# Substitutions in a minibinder against a bacterial DNA-binding protein

Target, a bacterial DNA-binding protein or one domain of it: MEMINIEDYKDSTLAKMSEQKKQTVPIEAKVALTIKEAAEYSNIGINKLESILRSPRCPFVLYVGKKKLVKRKEFEKYISDNIEI

Starting minibinder, 78 residues: SNEMRAQLYLVDEVINIAEEAVVEKLSKGPVPKEELKQFVRDTRAGLRAQVRDLLSDRAMSVLSAKFQEMIDAIEALQ

The predicted pose of the binder on its target:
């Protein structure tokens, strides 16, 4: 039975990762945002955003594995719907 | 196009997250090659489902090809 250890895997993936693209996308064009990007985009504090993202009914959270990202279009709709105070 | 570029950026983020998941699994000790390949297949299924509504069919194809590259790379390891 062939066993894979972490060092052999990282050596392989490090070579592949060095070939990755070095492109950037402006926040307003991204499909999904990090929590930090969403805070910058909206002027909502990170702690407040994390509280909203923990809600099971949050309309803009995107789970990608263990990470929480923010769906930009749904977030824009949320902001539009909830700014009216 | 700017729309395709934005989608491919999310594809790359998903792949980075998948790579982190593999590293985390391996941080607990060596893993049989066939088990690690299956872990990637299961991770692929879950992550594709999570982003399906945000990606075009073309971007989804690129994502699937990148997952297959991960599986092939694991197969090639000693």
């Amino acid at each position: 039975m062939e066993m894979i250890n972490i060092e052999d895997y990282k050596d392989s993936t490090l070579a592949k990762m060095s070939e990755q693209k070095k492109q950037t996308v402006p926040i307003e064009a991204k499909v999904a945002l990090t929590i930090k990007e969403a805070a910058e985009y909206s002027n909502i504090g990170i702690n407040k955003l994390e509280s909203i993202l923990r809600s099971p009914r949050c309309p803009f959270v995107l789970y990608v594995g263990k990470k929480k990202l923010v769906k930009r279009k749904e977030f824009e709709k949320y902001i539009s719907d909830n700014i009216e105070i | 196009s700017n729309e395709m570029r934005a989608q491919l950026y999310l594809v790359d983020e998903v792949i980075n997250i998948a790579e982190e998941a593999v590293v985390e699994k391996l941080s607990k000790g060596p893993v049989p090659k066939e088990e690690l390949k299956q872990f990637v297949r299961d991770t692929r299924a879950g992550l594709r489902a999570q982003v399906r509504d945000l990606l075009s069919d073309r971007a989804m194809s690129v994502l699937s090809a990148k997952f297959q590259e991960m599986i092939d790379a694991i197969e090639a390891l000693q």

The site comprised the target's N-terminal segment (Met1 to Tyr9), a stretch of helices and loops leading to Val31, and a strand region around Leu62 and Val64. The binder met it with three helices and adjoining loops. All structures and outcomes were computed, and none was tested experimentally. Each candidate was made from, and compared with, the parent sequence, meaning the best binder design up to that point.

## 1. Leu10 to Val

With Leu10 changed to Val, predicted target binding was diminished. Both side chains touched target Val31 from helix 1, but binder Val14 lost target Val64, and binder Gln50 lost its hydrogen bond to the target Tyr63 backbone. The shorter, β-branched residue may have altered how the helix settled.

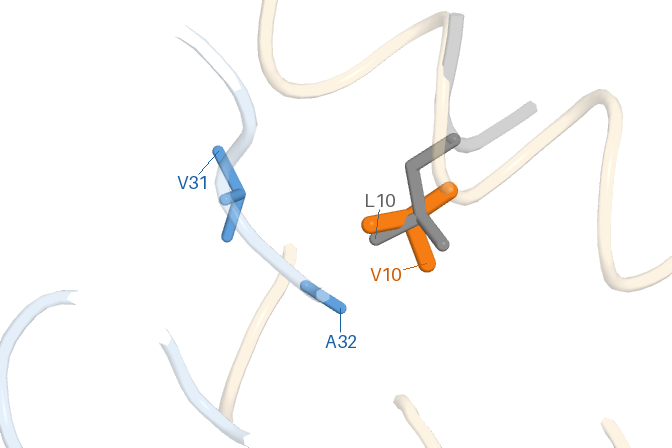
Leu10 to Val beside target Val31 and Ala32, with the old side chain gray, the new one orange and target residues blue. In every panel, a dashed line is a polar contact in that particular model; only those that persist from model to model count as bonds in the text.

## 2. Leu10 to Ile and Ile17 to Gln

The binder bearing Leu10 to Ile and Ile17 to Gln was predicted to bind less well than the parent sequence. Ile10 kept target Val31, while Gln17, further along helix 1, kept target Val64 and exchanged Lys67 for Leu69. Either β-branching at position 10 or a polar amide among aliphatic residues could have been responsible.

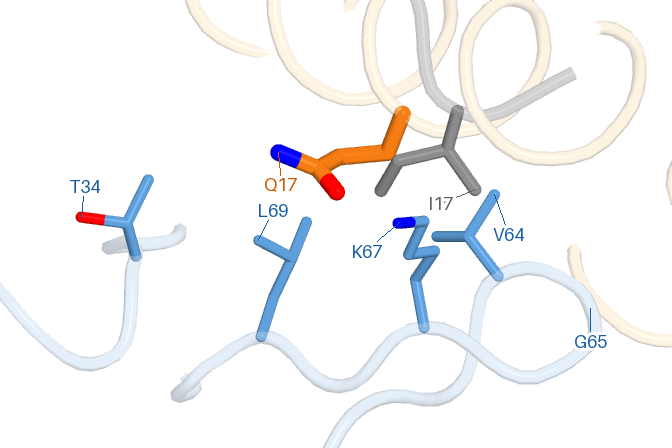
Ile17 to Gln near target Val64, Lys67 and Leu69.

## 3. Lys66 to Gln

Changing binder Lys66 to Gln made for an essentially unchanged binder in the prediction. Neither residue at this helix 3 position made a persistent target contact, which probably explained why the charge was dispensable.

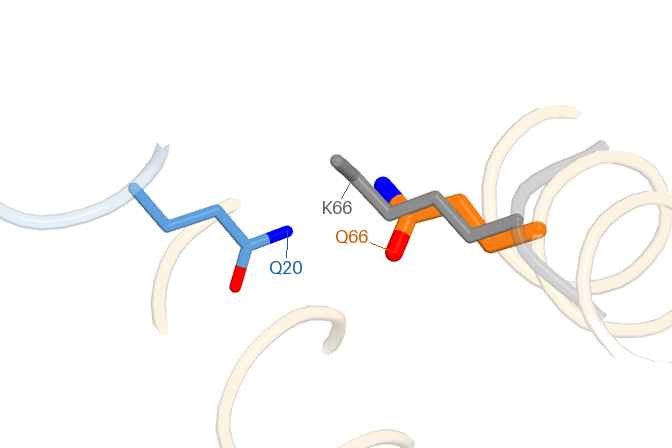
Binder Lys66 to Gln, shown with target Gln20.

## 4. Glu19 to Ile

Relative to the parent sequence, Glu19 to Ile made the predicted interaction far stronger. The helix 1 glutamate had hydrogen-bonded to target Tyr9, whereas isoleucine rested against target Tyr9, Met17 and Ser18. On binder helix 3, Glu69 gained target Met17 and Met70 gained target Leu14, although binder Val22 and Leu26 left target Tyr9. This largely nonpolar patch appeared to suit a hydrocarbon better than a carboxylate, which is costly to remove from water. The substitution was carried forward.

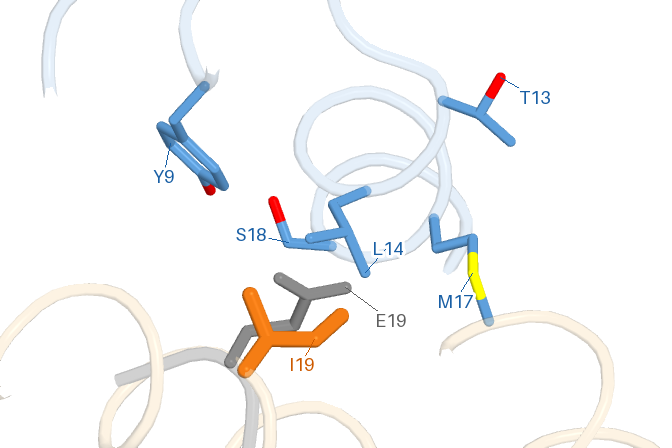
Glu19 to Ile among target Tyr9, Leu14, Met17 and Ser18.

## 5. Pro32 to Ala

In the Pro32 to Ala candidate, modelled binding was preserved. Alanine, in the loop before helix 2, kept target Met1 but lost Met3, suggesting that the proline ring was not essential. The parent sequence was retained.

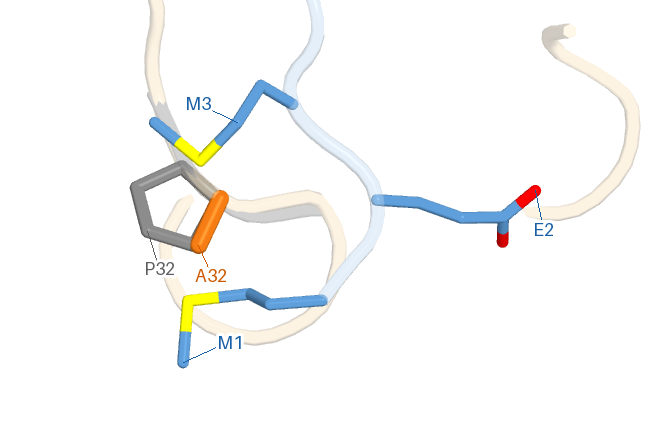
Pro32 to Ala beside target Met1, Glu2 and Met3.

## 6. Ala21 to Gln and Leu54 to Val

With Ala21 to Gln and Leu54 to Val, the binder was expected to hold the target better than the parent sequence did. On helix 1, Gln21 grazed target Gly65, where alanine had made no lasting contact. On helix 2, Val54 kept leucine's target partners, Val31, Leu62 and Lys71. Elsewhere, binder Leu10 gained target Ala32, but binder Glu20 lost its salt bridge to target Lys67. These mixed changes credited neither substitution individually, and both were carried forward.

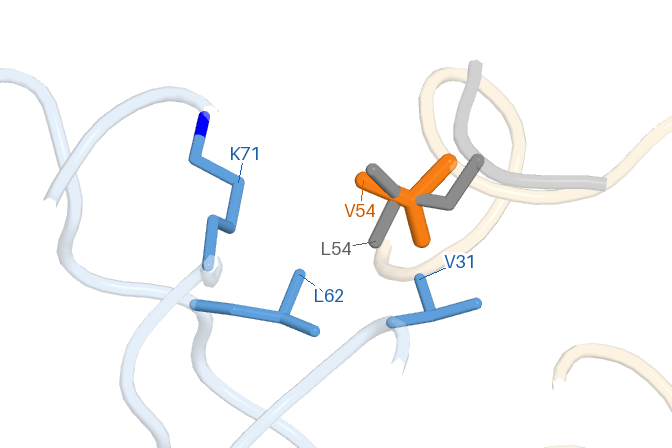
Leu54 to Val with target Val31, Leu62 and Lys71.

## 7. Ala73 to Thr

Ala73 to Thr made for a worse predicted binder. The helix 3 alanine had fitted against target Thr13 and Leu14; threonine instead hydrogen-bonded to target Lys16. Binder Ile19 gained target Thr13 but lost Tyr9, Leu14 and Ser18, suggesting that the added bulk disturbed the neighbouring nonpolar cluster.

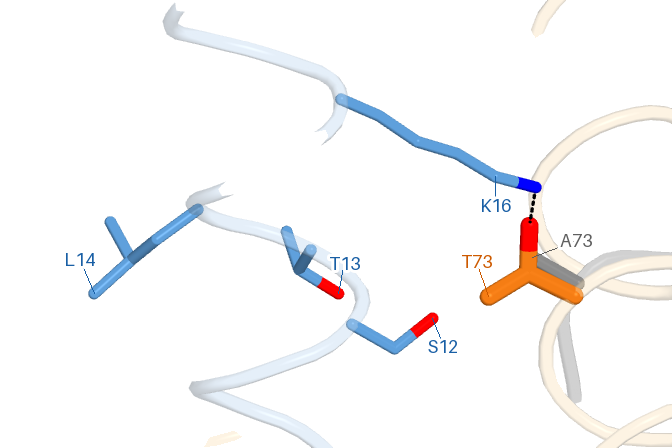
Ala73 to Thr near target Thr13, Leu14 and Lys16.

## 8. Leu77 to Ile

Leu77 to Ile left the computed interaction neither stronger nor weaker. This residue near the binder's C-terminus kept target Ile4 and additionally reached Asp8 and Ser12. Nonpolar contact with those polar residues apparently added little, and the substitution was not adopted.

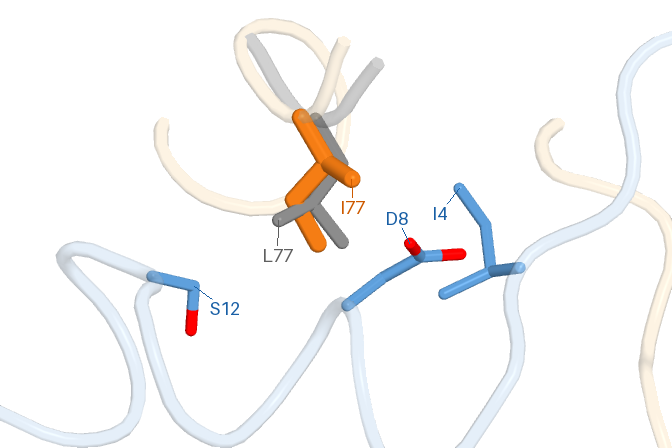
Leu77 to Ile beside target Ile4, Asp8 and Ser12.

## 9. Leu26 to Lys and Val31 to Met

When binder Leu26 became Lys and binder Val31 became Met, predicted binding was greatly diminished. The helix 1 leucine had covered target Ile4, Asn5 and Ile6, of which lysine kept only Ile4. In the following loop, Met31 merely brushed target Glu2 and Met3, and the backbone hydrogen bond to target Ile4 disappeared. Charge on a nonpolar surface and lost backbone pairing were both plausible causes.

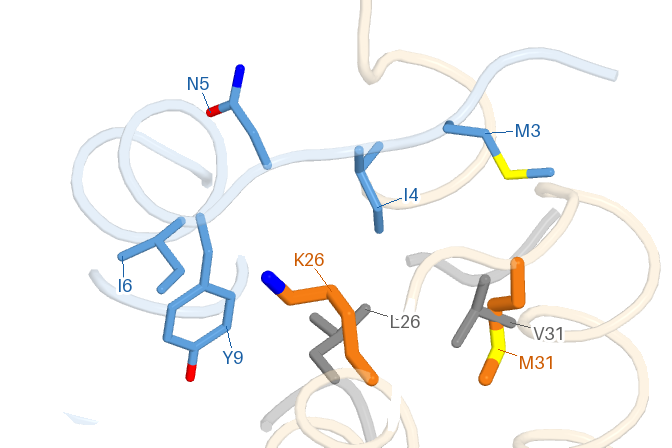
Leu26 to Lys and Val31 to Met with target Met3, Ile4, Asn5 and Ile6.

## 10. Ala6 to Val and Gln78 to Tyr

The binder carrying Ala6 to Val and Gln78 to Tyr was predicted to bind far worse than the parent sequence. Both positions had made only glancing contacts. Val6 on helix 1 now lay against target Ala29, Lys30 and Val31, while the terminal Tyr78 met target Glu2 and Ile4 and hydrogen-bonded to Asp8. Binder Leu10 lost target Val31, possibly through crowding by Val6, but the contacts did not clearly explain so large a decline.

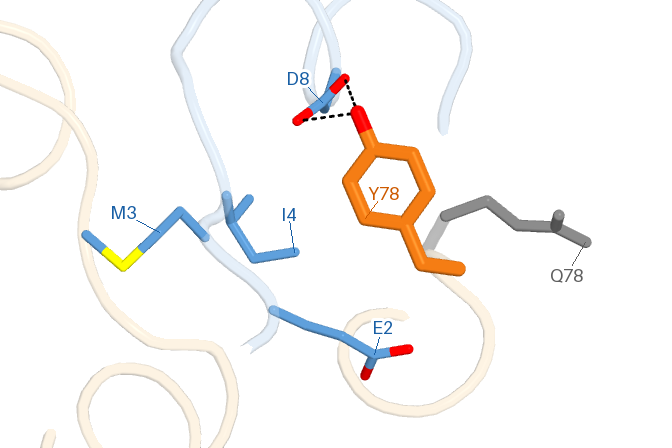
Gln78 to Tyr near target Glu2, Ile4 and Asp8.

## 11. Val54 to Gly and Leu77 to Ser

Together, Val54 to Gly and Leu77 to Ser gave a far worse binder in the model. Gly54 lost target Leu62 and Lys71 and scarcely reached Val31, while Ser77 only skimmed target Ile4 and Tyr9. Both removed nonpolar packing, and glycine may also have destabilized helix 2; their effects were not separated.

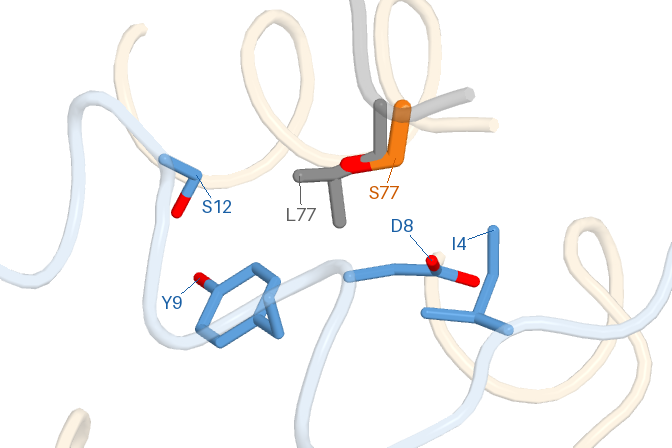
Leu77 to Ser with target Ile4, Asp8, Tyr9 and Ser12.

## 12. Asn16 to Ile and Leu47 to Val

Compared with the parent sequence, Asn16 to Ile with Leu47 to Val strengthened the predicted interaction. Position 16 on helix 1 stayed peripheral, shifting from target Met17, Ser18 and Lys22 to Ser18 and Gln20. Position 47 on helix 2 kept target Val64. The benefit may have been indirect: binder Leu10 gained target Leu62, binder Ile17 gained target Leu69, and binder Gln21 hydrogen-bonded to the target Val64 backbone. Both substitutions were carried forward.

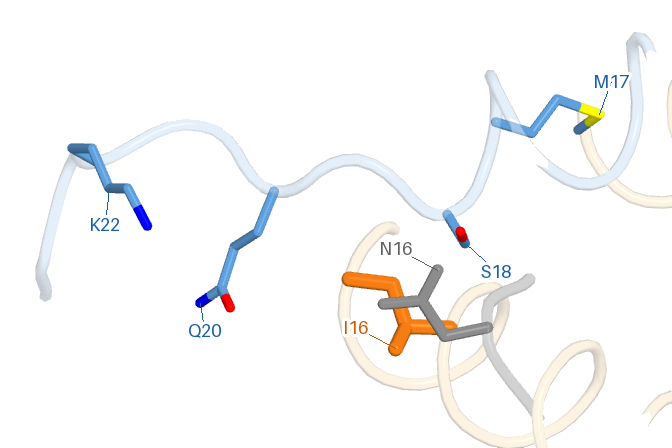
Asn16 to Ile near target Met17, Ser18, Gln20 and Lys22.

## 13. Tyr9 to Trp and Glu69 to Trp

With binder Tyr9 and Glu69 each changed to Trp, computed binding was reduced. On helix 1, Trp9 kept target Val25 and Lys30, adding Lys21 and a hydrogen bond to the target Gln23 backbone. Trp69 exchanged target Met17 for Lys16. Binder Leu10 lost target Leu62, and binder Ile19 lost target Tyr9 and Leu14, so one or both large rings may have displaced more valuable packing.

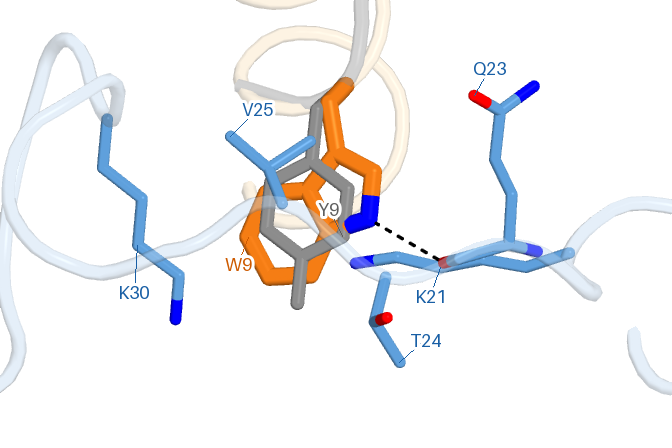
Binder Tyr9 to Trp among target Lys21, Gln23, Val25 and Lys30.

## 14. Tyr9 to Gln and Gln21 to Gly

The binder bearing Tyr9 to Gln and Gln21 to Gly was expected to bind about as well as the parent sequence. Gln9 kept target Val25 and traded Lys30 for Gln23. Gly21 lost hydrogen bonds to the target backbone at Val64 and Lys66, and binder Glu24 lost its salt bridge to target Lys66. Unless offset by other changes, these polar contacts contributed little. Neither substitution was adopted.

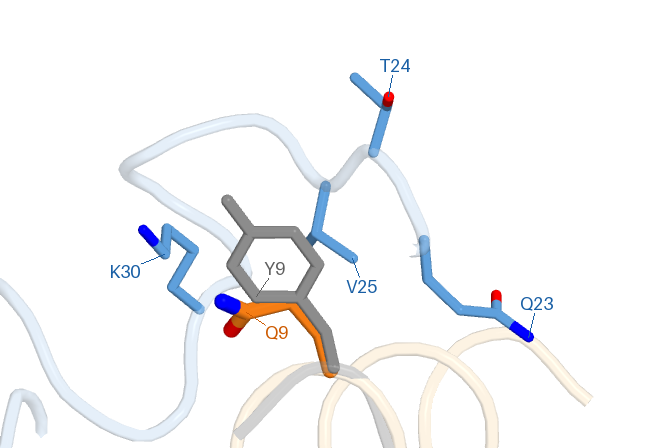
Binder Tyr9 to Gln beside target Gln23, Val25 and Lys30.

## 15. Lys33 to His

Lys33 to His made for a comparable predicted binder. This helix 2 position lost its salt bridge to target Glu2, but kept its backbone hydrogen bond to that residue and its packing against target Glu2 and Ile4. The charge pair therefore seemed dispensable. The parent sequence was retained.

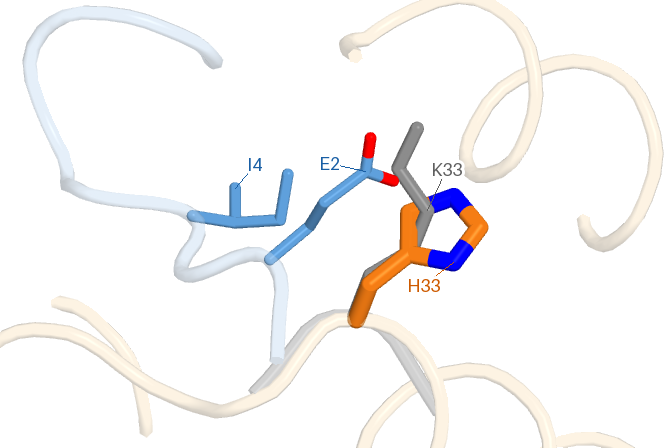
Lys33 to His with target Glu2 and Ile4.

## 16. Val54 to Glu and Leu77 to Ile

Val54 to Glu with Leu77 to Ile neither strengthened nor weakened the modelled interaction. Val54 touched the target only lightly in this parent sequence; glutamate lay against target Val31 and Lys71, perhaps offsetting repulsion from nearby target Glu74. Ile77 again kept target Ile4 and added Asp8 and Ser12. Neither substitution was carried forward.

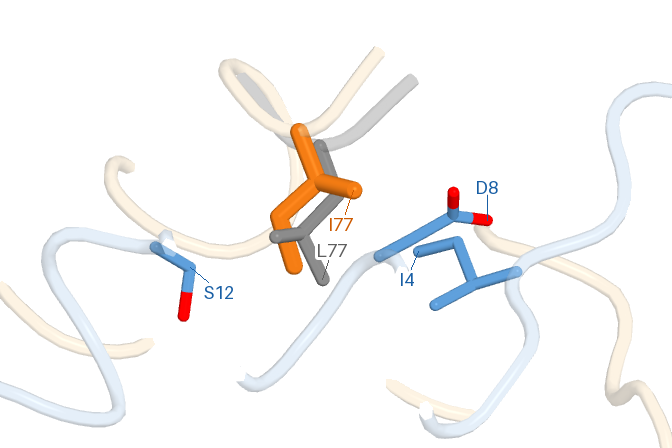
Leu77 to Ile near target Ile4, Asp8 and Ser12.

## Final design and preferences of the target

Candidate 12 was the best overall, with a confidently modelled interface and far better predicted binding than the start. It carried Asn16 to Ile, Glu19 to Ile, Ala21 to Gln, Leu47 to Val and Leu54 to Val.

Final sequence: SNEMRAQLYLVDEVIIIAIEQVVEKLSKGPVPKEELKQFVRDTRAGVRAQVRDVLSDRAMSVLSAKFQEMIDAIEALQ

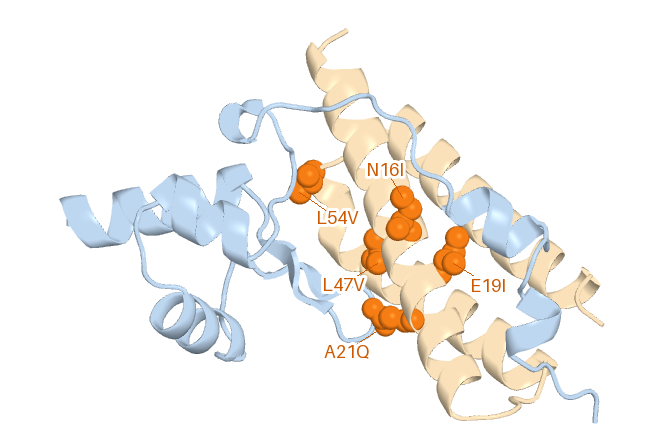
The final complex, with the target pale blue, the binder pale orange and side chains differing from the start as orange spheres.

The predictions most clearly favored a nonpolar side chain at binder position 19, against target Tyr9, Leu14 and Met17, with a small alanine nearby at binder position 73. Against target Val31, Leu62 and Val64, they favored an aliphatic binder face: Leu10 and, on the evidence of paired substitutions only, Ile17, Val47 and Val54. At the target's N-terminus, the preferred designs placed binder Leu26 and either Leu77 or Ile77 against target Ile4, and kept the backbone hydrogen bonds of binder positions 31 and 33.

Binder positions 32, 33 and 66 tolerated the replacements tried, as did positions 9 and 21 when changed together to Gln and Gly; position 54 also accepted Glu. The predictions disfavored Glu19, Val10 and Thr73 in the binder, along with pairs that disrupted the grip on target Ile4, trimmed positions 54 and 77, or added bulk at positions 6 and 78 or 9 and 69. Overall, they favored preserving central nonpolar packing over adding peripheral hydrogen bonds.